# Mutations in a nanobody designed against a Geothrix Spy/CpxP chaperone

A leucine flanked by charged residues marked the helical site addressed on the target, a Spy/CpxP family protein refolding chaperone from Geothrix. All structures and binding outcomes here were computed predictions, and none was measured experimentally.

Target sequence: MKPLLWSTVVLALAALPLAAQPETSRGQRPGRIAQALNLSDAQRTSIRSIREKHRPDLLLKRDAARQAQVSLRAALRNAATPEAQLRALYDTASAARFGMMLARRAVRQEVQAVLTPEQREKAAELRGMARERMRERAG

Starting nanobody, numbered sequentially rather than by an antibody scheme: QLQLVESGGGLVQAGGSLRLSCTASGSTFYMGWFRQGPGKEREFVAVIAVADGNTYYVDSVKGRFTISRDNAKNTLYLQMNSLKSEDTAVYYCAAIDGGDLAKSYWGKGTRVTVSS

In the starting model, that leucine, target Leu60, lay against binder Phe34, Ala94 and Ile96. The binder's CDR3 loop hydrogen-bonded to target Asp57 and Lys61, while CDR1 reached target Ala64, Thr92, Ala95 and Ala96. This design served as the current lead until a variant improved on it.

Trial 1. Ala95Trp, at the base of the binder's CDR3, was computed to be unfavorable. The alanine had only grazed target Leu60, and with tryptophan the binder could not be placed reliably. The position probably lacked room for a large ring.

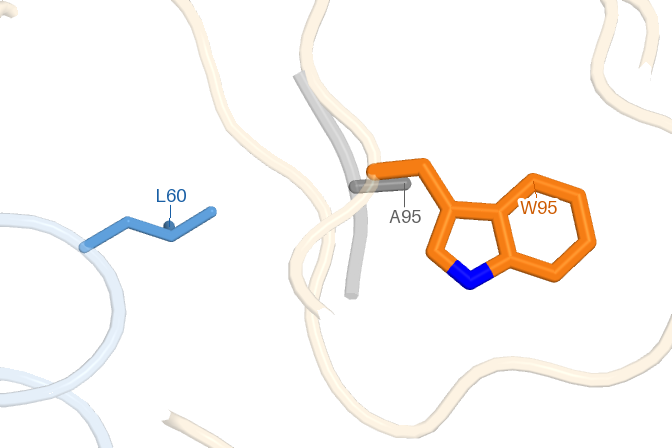
Binder Ala95Trp is overlaid on the earlier pose near target Leu60, with the old side chain gray, the new one orange and the target blue. Here and below, any dashes link polar atoms that lie close in one sampled model; the text goes by what most predictions agree on, which may be fewer bonds.

Trial 2. With Ala95Lys, the modelled interface also deteriorated, and no dependable pose emerged. Lysine and tryptophan differ in chemistry but are both much larger than alanine, suggesting a size limit near target Leu60.

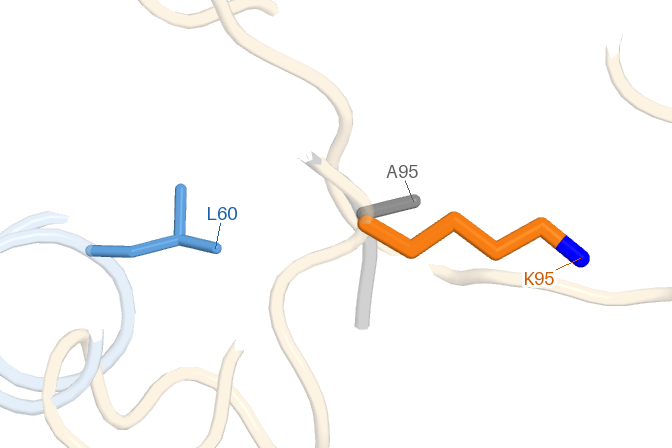
Binder Ala95Lys is overlaid on the earlier pose beside target Leu60.

Trial 3. Tyr30Phe/Ser104His was computed to be unfavorable. Binder Tyr30 had rested on target Ala64, and binder Ser104 had hydrogen-bonded to target Asp57. Replacing the small serine with a ring may have disrupted that bond, but the variant's placement was uncertain and neither mutation was tested alone.

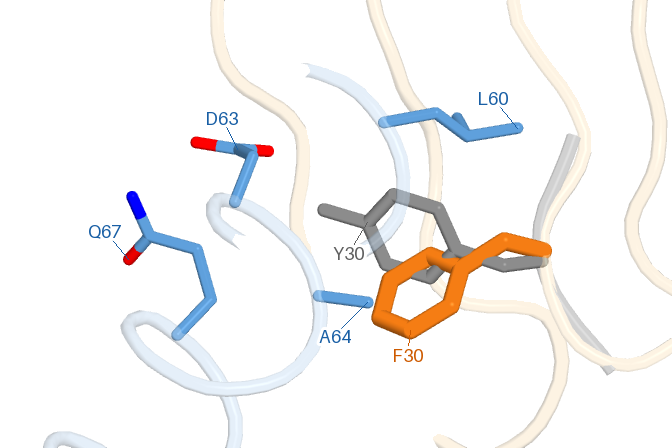
Binder Tyr30Phe is overlaid on the earlier pose near target Leu60, Asp63, Ala64 and Gln67.

Trial 4. Tyr56Leu/Ile96Trp caused the modelled interface to deteriorate. Binder Tyr56, at the end of CDR2, had contacted target Gln67, while binder Ile96 had fitted against target Leu60 and Lys61. The variant had no reliable pose, so crowding by tryptophan and loss of the tyrosine contact both remained possible causes.

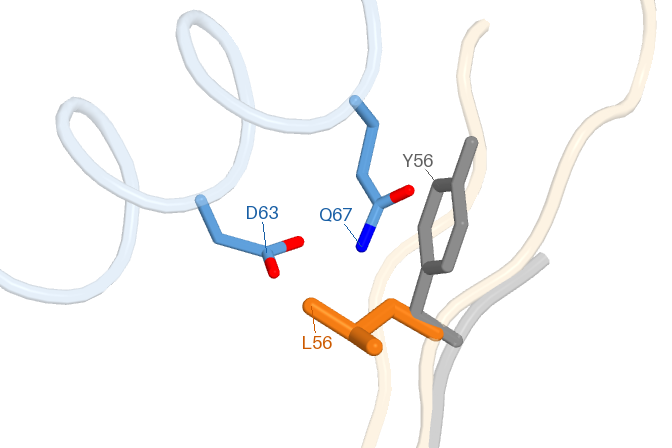
Binder Tyr56Leu is overlaid on the earlier pose beside target Asp63 and Gln67.

Trial 5. The pair Phe29Trp/Ser104Met was computed to be unfavorable. Binder Phe29 had covered target Thr92, Ala95 and Ala96, small residues that can accommodate a flat ring. Tryptophan enlarged that ring, and methionine removed the hydroxyl bonded to target Asp57. Either could explain why the model found no convincing placement.

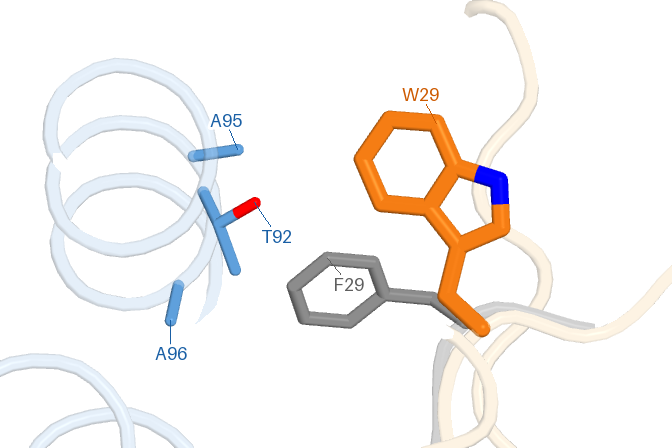
Binder Phe29Trp is overlaid on the earlier pose near target Thr92, Ala95 and Ala96.

Trial 6. After Ala102Met/Lys103Trp in CDR3, the modelled interface deteriorated. Binder Ala102 had touched target Leu102 and made a backbone hydrogen bond to target Lys61, which binder Lys103 scarcely reached. Two bulky neighbors may have distorted the loop, although the pose was too uncertain to show this.

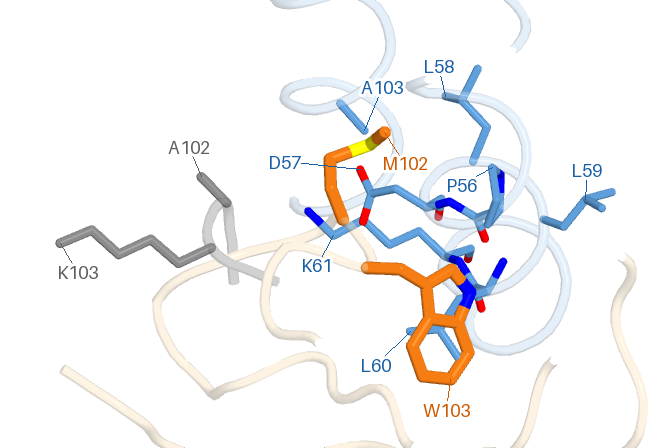
Binder Ala102Met/Lys103Trp is overlaid on the earlier pose near target Pro56 through Lys61 and Ala103.

Trial 7. Phe29Thr/Tyr30Val was computed to be unfavorable. It removed both CDR1 rings, which had spanned target Ala64 and the patch around target Thr92, and left no trustworthy pose. The two short replacements perhaps offered too little nonpolar surface. The starting design remained the current lead.

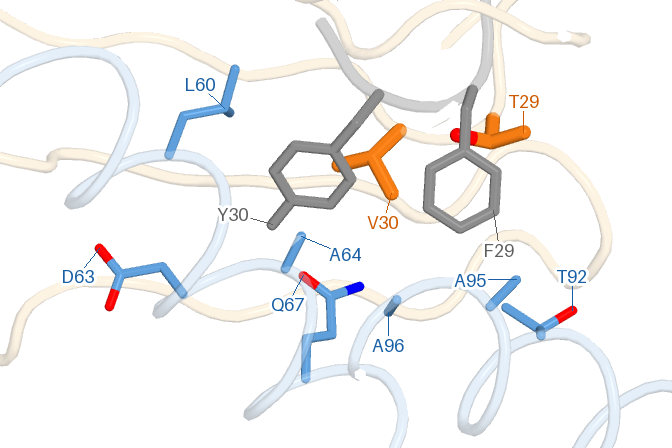
Binder Phe29Thr/Tyr30Val is shown with target residues including Ala64, Thr92, Ala95 and Ala96.

Trial 8. With Ala49Gly/Lys103Gln, the modelled interface improved, and both mutations were carried forward. Neither new residue held a steady target contact, but the pose shifted. Binder Arg42, Val47 and Asp52 gained contacts with target Leu59, Gln67 and Leu89, respectively. Binder Leu101 lost its backbone bond to target Lys61 and its contact with target Ala95, and binder Ala102 left target Leu102. The benefit was presumably indirect, through a more flexible CDR2 or the removal of a charge near target Lys61.

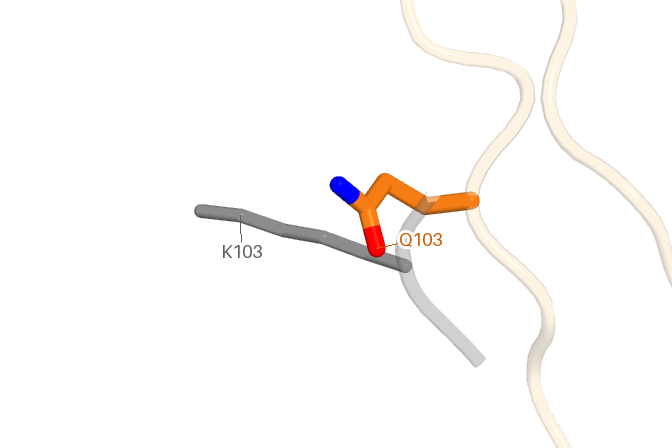
Binder Lys103Gln is shown with no target residue close enough to be drawn.

Trial 9. Tyr30Ile was computed to be favorable and entered the current lead. The tyrosine had contacted target Leu60 and Ala64 and hydrogen-bonded to Asp63, whereas isoleucine lay against Asp63 and Ala64. The pose shifted again: binder Phe29 moved from target Ala95 and Ala96 to Ala64 and Ala68, and binder Phe34 reached target Pro56. The compact side chain apparently allowed packing that outweighed the loss of both the hydrogen bond and a salt bridge between binder Glu41 and target Arg55.

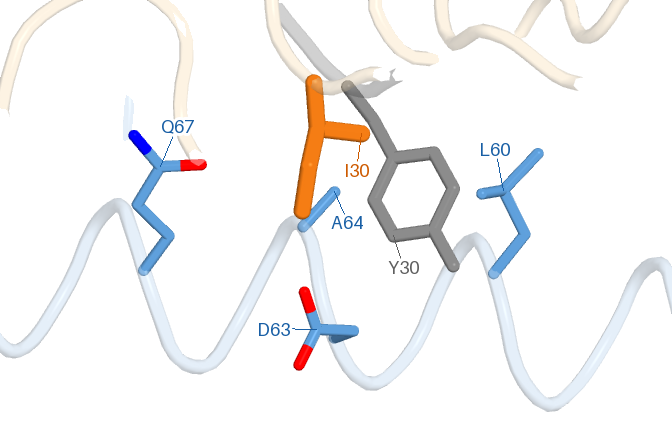
Binder Tyr30Ile is shown near target Leu60, Asp63, Ala64 and Gln67, with the old binder overlaid on the new pose.

Trial 10. Under Phe29Ile/Ile30Trp, the modelled interface deteriorated sharply. Binder Phe29 had contacted target Ala64, Ala68 and Thr92, with binder Ile30 alongside on target Asp63 and Ala64. Reversing the aromatic and branched side chains left no credible pose, suggesting that shape mattered beyond hydrophobicity.

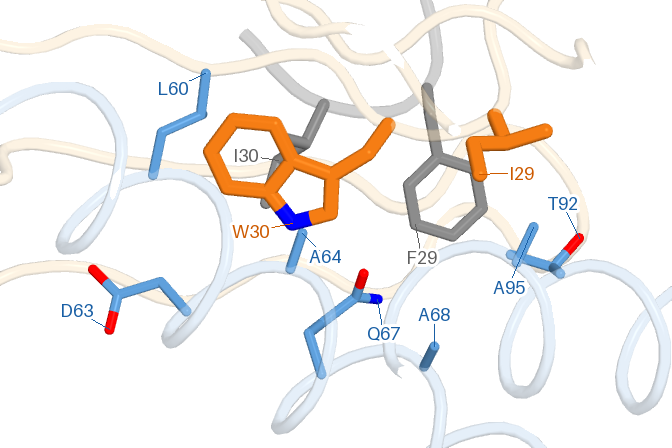
Binder Phe29Ile/Ile30Trp is shown with target residues including Asp63, Ala64, Ala68 and Thr92.

Trial 11. Gly49Leu/Ser104His was computed to be strongly unfavorable. Binder Gly49 had just brushed target Gln67, Ser104 had bonded to target Asp57, and the variant could not be positioned with confidence. Every replacement of Ser104 had accompanied a setback, consistent with a useful hydrogen bond, but always alongside another mutation.

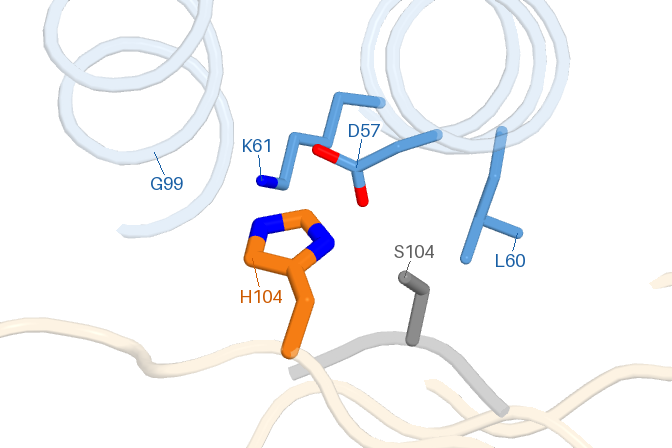
Binder Ser104His is shown with target Asp57, Leu60, Lys61 and Gly99.

Trial 12. Asp52Asn, in CDR2, made the modelled interface deteriorate markedly. The aspartate had hardly touched target Gln67 and Ser71, whereas asparagine, whose amide can both donate and accept, hydrogen-bonded to both. However, binder Ala94 lost target Leu60, and binder Leu101 exchanged target Ala95 and Ala96 for Phe98. These packing losses may have outweighed the new bonds.

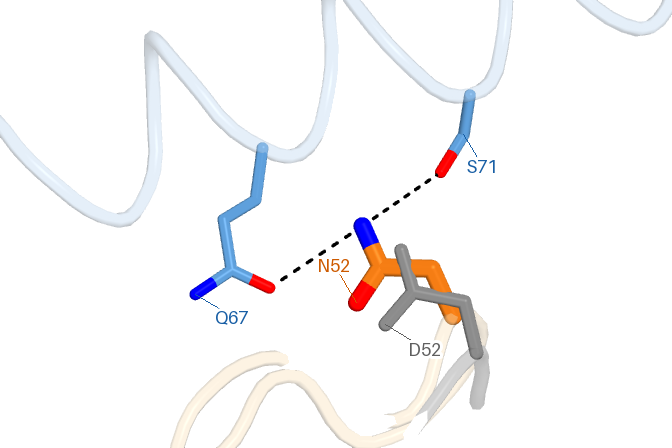
Binder Asp52Asn is shown with target Gln67 and Ser71.

Trial 13. The combination Asp52Asn/Tyr56His was computed to be favorable and was retained in the current lead. Binder Asn52 again bonded to target Gln67 and Ser71, this time without the packing losses, and binder Asn54 added a backbone hydrogen bond to Gln67. Comparison with trial 12 showed that Tyr56His made the difference when Asn52 was present. Its own contacts did not explain why: tyrosine had skimmed target Arg66, and histidine only skimmed Asp63 and Arg66.

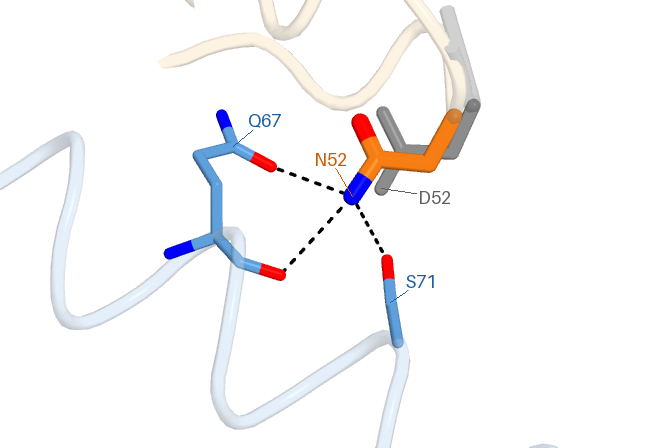
Binder Asp52Asn is shown beside target Gln67 and Ser71.

Trial 14. With Phe29Leu, the modelled interface deteriorated. Leucine kept target Thr92 but lost Ala64 and Ala68, suggesting that the broader ring was needed to span them. Binder Phe34 also lost target Leu60, binder Val47 lost target Asp63, and the bond from binder Asn54 disappeared. New contacts from binder Ile96 to target Ala64 and binder Leu101 to target Phe98 evidently did not compensate.

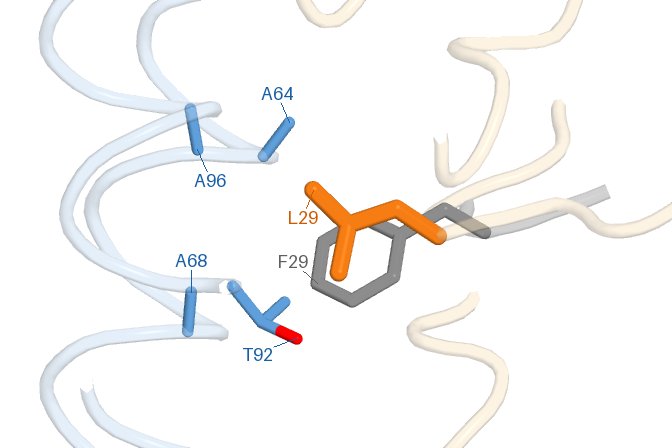
Binder Phe29Leu is shown with target Ala64, Ala68, Thr92 and Ala96.

Trial 15. Ile96Leu/Leu101Ile, in CDR3, was computed to be highly unfavorable. Binder residue 96 still contacted target Leu60 and Lys61, and residue 101 kept target Ala95 and Ala96 while adding Thr92. The contacts did not account for so large a decline, though altered branching might have strained the loop.

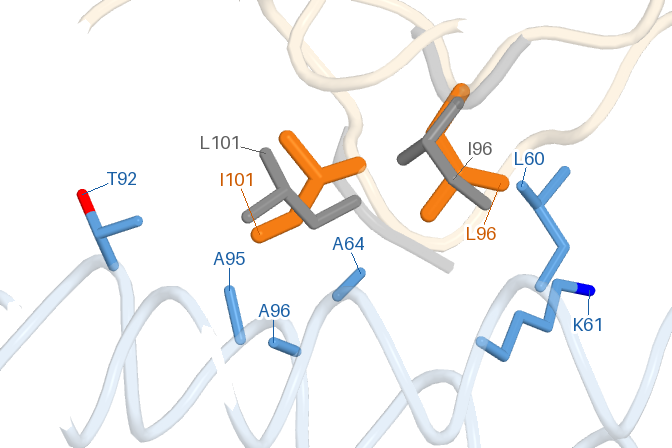
Binder Ile96Leu/Leu101Ile is shown near target Leu60, Lys61, Thr92, Ala95 and Ala96, with the old binder overlaid on the new pose.

The best design came from trial 13 and carried Tyr30Ile/Ala49Gly/Asp52Asn/Tyr56His/Lys103Gln. Its modelled interface was greatly improved over the start and was predicted with moderate confidence.

Final sequence: QLQLVESGGGLVQAGGSLRLSCTASGSTFIMGWFRQGPGKEREFVAVIGVANGNTHYVDSVKGRFTISRDNAKNTLYLQMNSLKSEDTAVYYCAAIDGGDLAQSYWGKGTRVTVSS

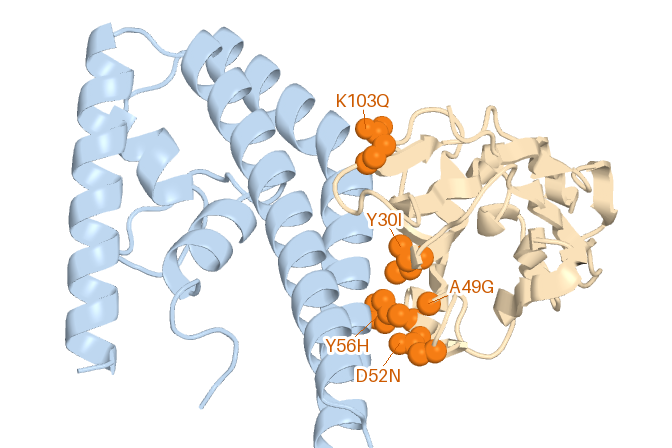
The final complex is shown with the target pale blue, the binder pale orange and the side chains that differ from the start as orange spheres.

Against this target, the predictions favored nonpolar cover for target Pro56, Leu59 and Leu60, supplied by binder Phe34, Ala94, Ile96 and Trp106. In CDR1 they favored phenylalanine at 29, spanning target Ala64, Ala68 and Thr92, with isoleucine at 30, while binder Leu101 covered target Ala95 and Ala96. Polar groups bordered this packing: the binder's Ser104 met target Asp57, its Ala102 backbone met target Lys61, and its Asn52 met target Gln67 and Ser71, helping only when paired with His56. Binder Gly49 and Gln103 were favored as a pair, without steady contacts of their own.

The predictions argued against large side chains at binder position 95, leucine at 29 and Asn52 alone. Paired mutations suggested, less certainly, avoiding replacement of Ser104, added bulk at 49, 96, 102 or 103, and even changes of branching at 96 and 101.